The target was the putative oocyte-secreted protein 1 homolog of placental mammals (Eutheria), possibly a single domain of it, with the sequence: MKTILGFKGLFYLHSLIWTCAGDWSAIQVHCTQFWFFARIKPTIFYNLYVNPDEVFLGDGCHVTHVLPNVYYEFFYHPHDCGIVTQPLQEVLLLKTKIRYISRDSTVRSEMPLSCVVHKQKCQ

The binder was a 117-residue nanobody, numbered sequentially rather than by an antibody scheme, which began as: EVQLVESGGGLVQPGRSLTLSCAASGSTISNVVMGWYRQAPGKQRELVAAIFKTFTLYADSVKGRFTISRDNAKNSIYLQMNSLRPEDTALYYCARDPVRPFEELYWGQGTQVTVSS

Predicted starting complex, target first:
Amino acid sequence: MKTILGFKGLFYLHSLIWTCAGDWSAIQVHCTQFWFFARIKPTIFYNLYVNPDEVFLGDGCHVTHVLPNVYYEFFYHPHDCGIVTQPLQEVLLLKTKIRYISRDSTVRSEMPLSCVVHKQKCQ
Amino acid sequence: EVQLVESGGGLVQPGRSLTLSCAASGSTISNVVMGWYRQAPGKQRELVAAIFKTFTLYADSVKGRFTISRDNAKNSIYLQMNSLRPEDTALYYCARDPVRPFEELYWGQGTQVTVSS
Repeated sequence: MKTILGFKGLFYLHSLIWTCAGDWSAIQVHCTQFWFFARIKPTIFYNLYVNPDEVFLGDGCHVTHVLPNVYYEFFYHPHDCGIVTQPLQEVLLLKTKIRYISRDSTVRSEMPLSCVVHKQKCQ
Repeated sequence: EVQLVESGGGLVQPGRSLTLSCAASGSTISNVVMGWYRQAPGKQRELVAAIFKTFTLYADSVKGRFTISRDNAKNSIYLQMNSLRPEDTALYYCARDPVRPFEELYWGQGTQVTVSS
């Protein structure tokens, strides 16, 4: 199965920008220095319904929870899944991606994710 | 107002077991991340185990020895600590994280675990 990425790819990018400004997000990401959480809708790619065994976090981490017909969740340690941690002055930047791999491995797609952790003050 | 009260710490010999408990009040623990953290003297606080819904995470140093669990009816989480080692000596904290932007982790006061021969 092939993902059609032309105009639909552009629409998807527009939806991501729009969802970052409101509650219509197809992706929610939360993190601390101790854990990384992501929640995605199965319809994250236009005209494609992603099954839980076809989507991965980073270098191959499986979905940790499926809420049928609503969303899939990933819940992992920040050093798992090939998540890159980049310490910056006052923050910790976690970088990773959502990967789609069809069951027959003929269709692949990726979406980059990042999450900023503000370091807690000592006290 | 959310309150977290840890209990079950103590002095034990290496190889023995302890169960820590954390009772939450003022809010339910469903749909939040609950966790056990520990801090040894002179060291940074570190994750021991966390639970969100049915998913669990463990530090590598405790995998296979520690088990986190949740009882929604008692609004409590637990940490079963087996095969304790001197390196597990620390102040153990319960924490609650609502998994929302700009909301902070809430911490309990901690319970001391000391593993010594």

The site lay mainly on β-strands of the target, where the aromatic Trp35, Phe37, Phe75 and Tyr76 were accompanied by the polar His30, Arg39 and Glu73; loops supplied Phe34 and His77. The binder met it with all three complementarity-determining regions (CDRs) and framework residues Tyr37 and Leu47. All structures and binding effects described here were computed, not measured. Each step was compared with the best design up to that point, termed the baseline.

The first step, P101N, replaced a CDR3 proline that only grazed target His30. It rendered the binder neither more nor less potent in prediction. The pose shifted, but the asparagine merely brushed target Thr19, Val29 and His30, suggesting a peripheral position. The starting design remained the baseline.

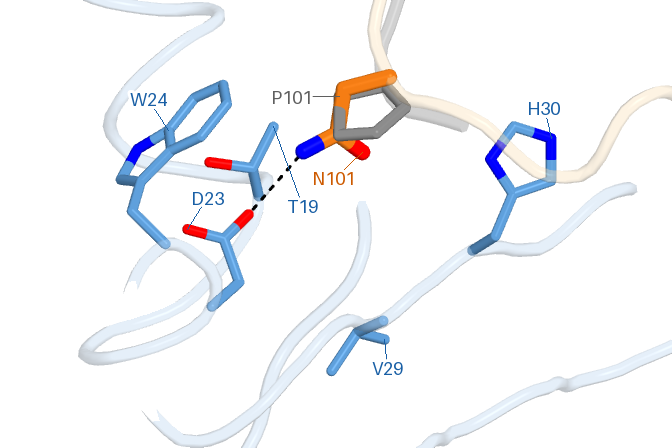
P101N near target Thr19, Val29 and His30, with the old binder laid onto the new pose (old side chain gray, new orange, target residues blue). Each close-up shows one of several predicted models, with close polar atoms joined by dashes; a bond that most other predictions lack is treated as absent in the text.

V33A/P101N combined that mutation with a shortening of CDR1 Val33, which rested against target Trp35 and Phe75. Predicted binding fell relative to the baseline, and the variant could not be placed reliably. Since P101N alone had been neutral, the likely cause was the loss of valine's hydrophobic cover over the two rings.

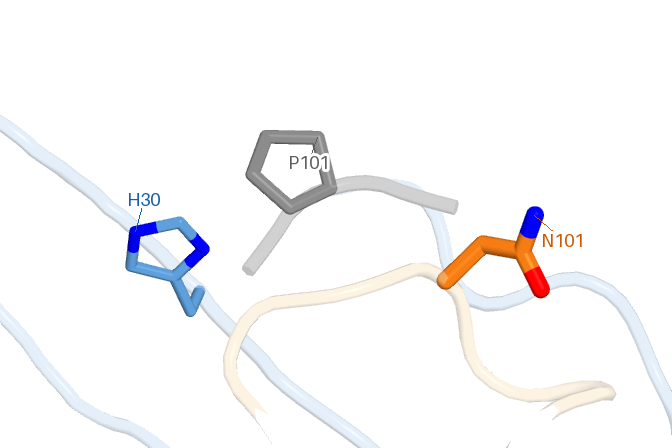
P101N and target His30, with the variant laid onto the earlier design's pose.

D97Y placed an aromatic ring at CDR3 Asp97, which lay against target Trp35. The variant was predicted to bind less strongly than the baseline. No dependable pose emerged, so crowding by the larger side chain was only a possible explanation.

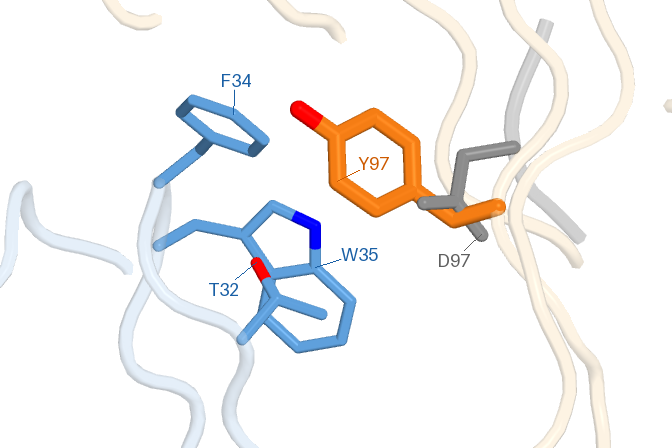
D97Y with target Thr32, Phe34 and Trp35.

A50N altered a CDR2 alanine in contact with target Phe75. The computed verdict was detrimental. The binding geometry became uncertain, perhaps because a polar amide is costly to bury against a phenyl ring without a hydrogen-bond partner.

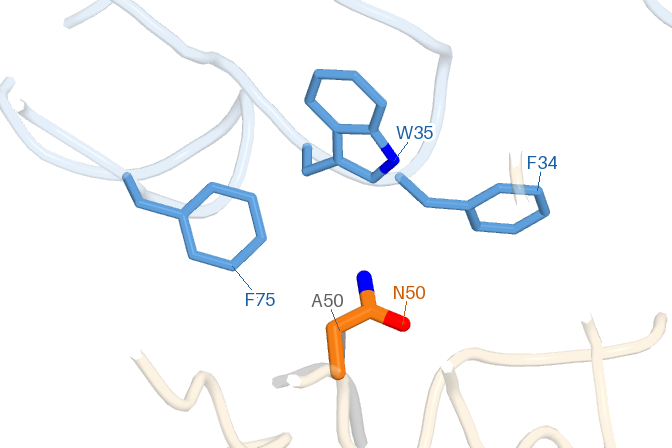
A50N with target Phe34, Trp35 and Phe75.

R100T exchanged a CDR3 arginine that made only marginal contact with target His30. The mutation was predicted to make the binder more potent, and it entered the baseline. Threonine touched the histidine just as lightly, so the contacts did not explain the gain.

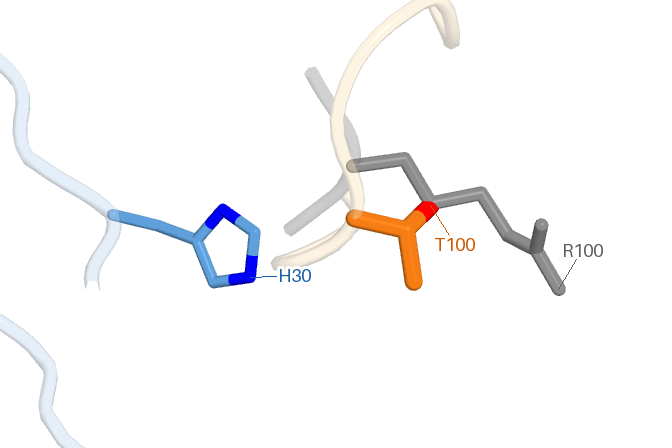
R100T beside target His30.

K53Y/P101T changed both Pro101, still at the fringe of target His30, and CDR2 Lys53, which formed a salt bridge with target Glu73 and lay against His65, near the like-charged Arg39. Modelled binding went down, and no reliable pose was found. Loss of the salt bridge was a plausible cause, although neither mutation was tested alone.

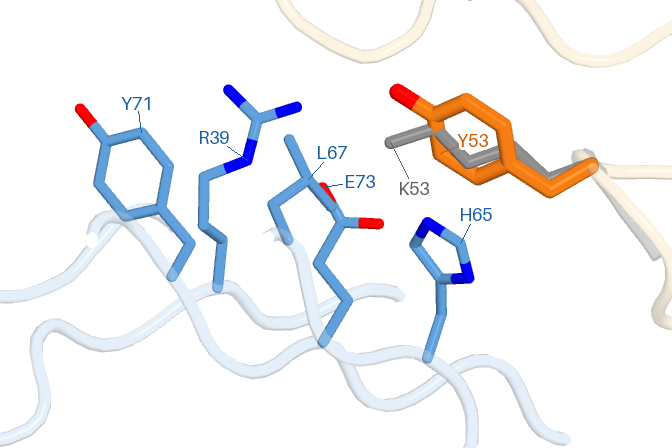
K53Y with target Arg39, His65, Tyr71 and Glu73.

L57S removed a CDR2 leucine seated on target Phe75 and Tyr76. The variant was expected to bind more weakly than the baseline. In a shifted pose, serine hydrogen-bonded to target His77 and the backbone of Phe34, while binder Tyr37, Phe52 and Phe55 lost their respective contacts with target Phe34, Phe37 and Thr64. The new polar bonds apparently did not repay the lost packing.

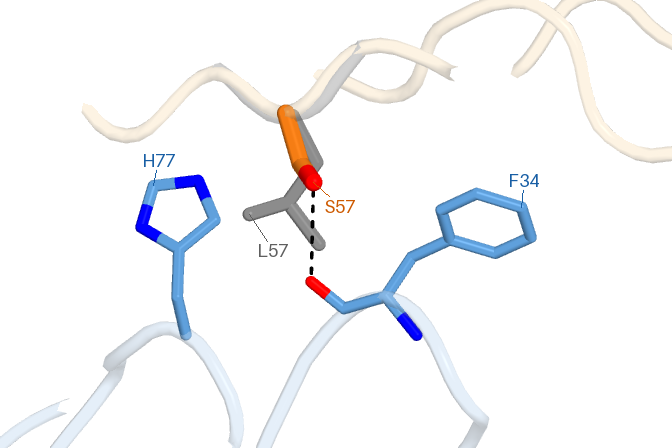
L57S with target Phe34 and His77, the old binder laid onto the new pose.

F52Y/F55R replaced two CDR2 phenylalanines, the first touching target Phe37, Glu73 and Phe75, the second target Thr64 and Phe75. The prediction was strongly beneficial, and both mutations joined R100T in the baseline. Binder Tyr52 kept the ring's contacts and added hydrogen bonds to target Arg39 and Glu73. Binder Arg55 lay along target Thr64, Phe75 and Tyr76 and hydrogen-bonded to the Phe75 backbone. The pair probably succeeded by adding polar bonds without surrendering packing, though their shares could not be separated.

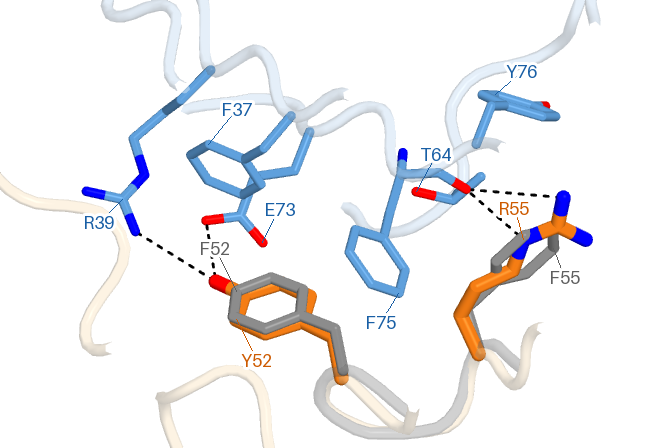
F52Y/F55R with target Phe37, Arg39, Thr64, Glu73, Phe75 and Tyr76.

A50I enlarged the alanine facing target Phe75. It left the binder less potent in the model. Isoleucine also reached target Trp35, and CDR3 gained contacts with target His30, but three hydrogen bonds disappeared: those from binder Tyr37, Tyr52 and the Tyr58 backbone to target Trp35, Arg39 and His77, respectively. The added bulk may have displaced its neighbours.

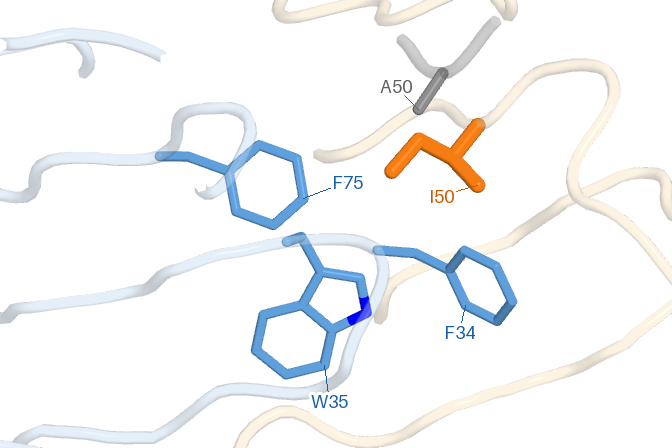
A50I with target Phe34, Trp35 and Phe75.

L57S/D97E altered Leu57, now against target Phe75, Tyr76 and His77, together with Asp97, which touched target Trp35 and hydrogen-bonded to His30. Predicted binding dropped far below the baseline. The pose moved, with serine bonding to the target Phe34 backbone and glutamate retaining only Trp35. Binder Tyr37 lost its hold on target Phe34 and Trp35, and Tyr52 its bond to target Arg39. The disruption resembled that of L57S alone, although this step could not apportion the loss.

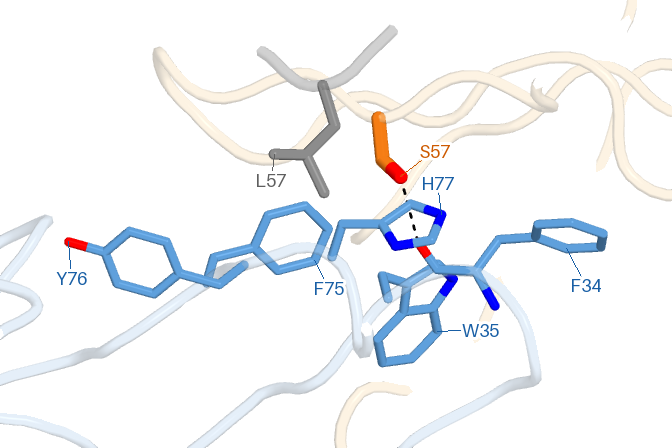
L57S with target Phe34, Trp35, Phe75, Tyr76 and His77.

Y52V removed the tyrosine that contacted target Phe37, Glu73 and Phe75 and hydrogen-bonded to Arg39 and Glu73. The variant was computed to bind less strongly than the baseline. Valine reached only target Phe75, presumably being too short to span the site and having no hydroxyl for its charged residues.

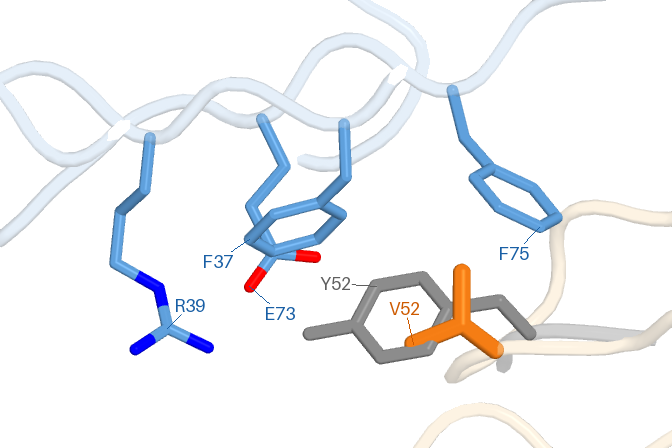
Y52V with target Phe37, Arg39, Glu73 and Phe75.

R55L replaced the arginine that lay along target Thr64, Phe75 and Tyr76 and bonded to the Phe75 backbone. The model judged the mutation detrimental. Leucine touched target Thr64, His65 and Phe75 but could not supply that bond. Binder Leu57 traded target Tyr76 for Trp35, and binder Tyr37 and Tyr52 each lost a hydrogen bond. Hydrophobic contact alone thus seemed a poor substitute for arginine.

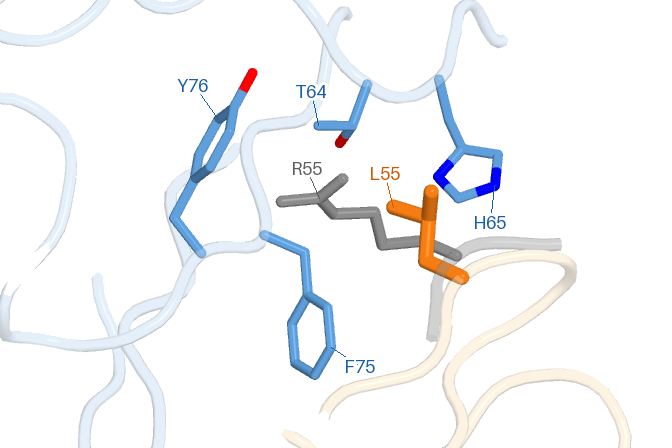
R55L with target Thr64, His65, Phe75 and Tyr76.

A50V returned to the alanine beside target Phe75. Predicted potency was essentially unchanged, and the baseline kept alanine. Like isoleucine, valine contacted target Trp35 as well as Phe75, but the surrounding hydrogen bonds survived, suggesting room for a modest enlargement only.

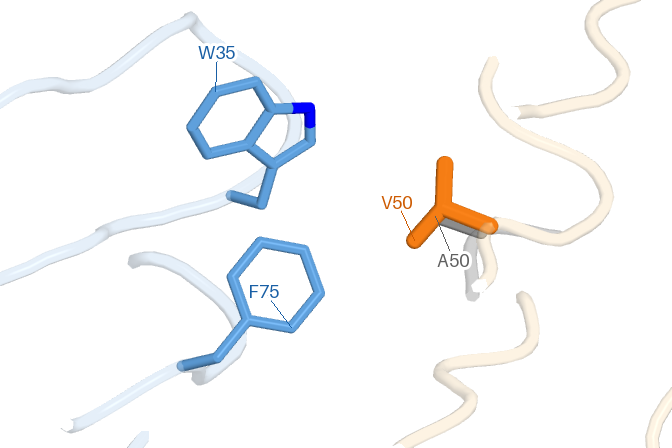
A50V with target Trp35 and Phe75.

V33I/L57E changed the valine on target Trp35 and Phe75 and the leucine on target Phe75, Tyr76 and His77. Computed binding fell sharply against the baseline. Isoleucine kept both of valine's partners, whereas glutamate lost target Tyr76 and approached target Asp80. Hydrogen bonds from binder Tyr37 and Tyr58 also vanished, as did the contact of binder Val99 with target His30. Repulsion between the carboxylates was a likely contributor, but V33I could not be excluded.

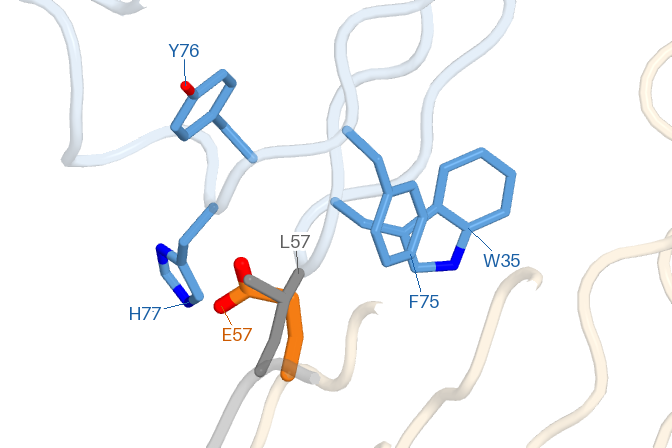
L57E with target Trp35, Phe75, Tyr76 and His77.

D97E, on its own, lengthened the aspartate that bonded to target His30 and touched Trp35. The variant was predicted to bind more strongly and became the baseline. Glutamate both lay against target Trp35 and hydrogen-bonded to it, while binder Tyr37 gave up its bond to that residue and binder Val99 left target His30 and Trp35. The extra methylene probably brought the carboxylate within reach of the indole. In hindsight, this implicated the serine in the earlier L57S/D97E loss.

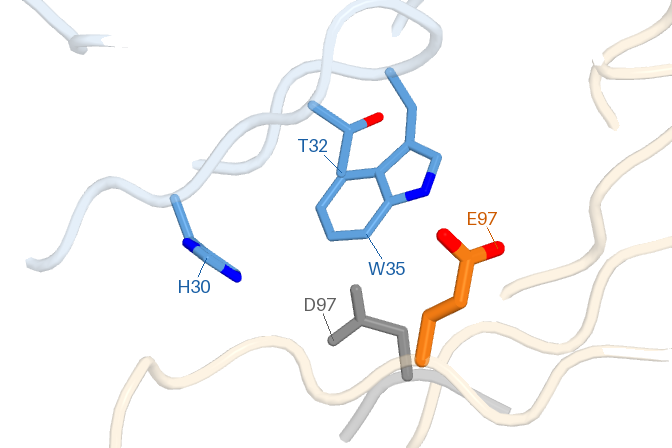
D97E with target His30, Thr32 and Trp35.

Y52M/V99T replaced Tyr52, which touched target Phe37, Glu73 and Phe75 and still bonded to Glu73, and CDR3 Val99, which rested on target Phe37. The predicted effect was severely detrimental. In an altered pose, methionine kept both aromatic contacts but lost Glu73, and threonine found no stable partner. Both the missing hydrogen bond and the lost hydrophobic contact may have mattered.

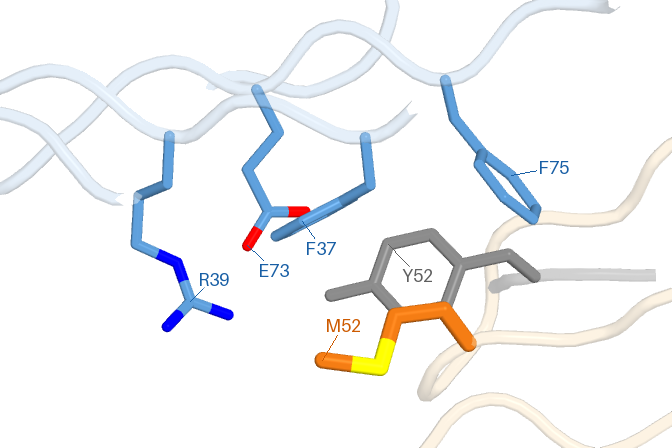
Y52M with target Phe37, Arg39, Glu73 and Phe75.

The best design overall carried F52Y/F55R/D97E/R100T, had a confidently modelled interface, and was predicted to bind far better than the start. Its sequence was: EVQLVESGGGLVQPGRSLTLSCAASGSTISNVVMGWYRQAPGKQRELVAAIYKTRTLYADSVKGRFTISRDNAKNSIYLQMNSLRPEDTALYYCAREPVTPFEELYWGQGTQVTVSS

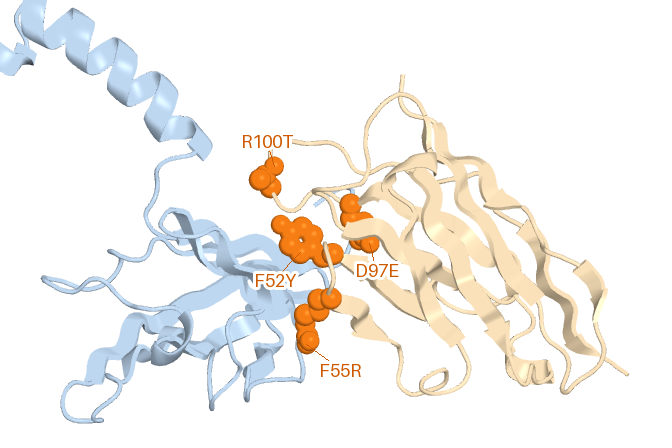
The final complex, with the target pale blue, the binder pale orange and the side chains that differ from the start as orange spheres.

Taken together, the predictions favored a binder that covered the target's aromatic patch and added hydrogen bonds without sacrificing that cover. Binder Val33 and Leu57 provided aliphatic packing around target Phe75, binder Val99 met target Phe37, and framework Tyr37 and Leu47 held target Phe34. The preferred polar side chains were long enough both to pack and to bond: Tyr52 and Lys53 toward target Glu73, Arg55 toward the target Phe75 backbone, and Glu97 toward target Trp35. Binder position 50 was best kept small and nonpolar, as alanine or valine, and threonine was preferred to arginine at 100 for no evident structural reason. The predictions disfavored serine at 57, valine at 52, leucine at 55, tyrosine at 97, and asparagine or isoleucine at 50. Less directly, paired mutations argued against shrinking Val33, removing Lys53 or placing an acid at 57, near target Asp80.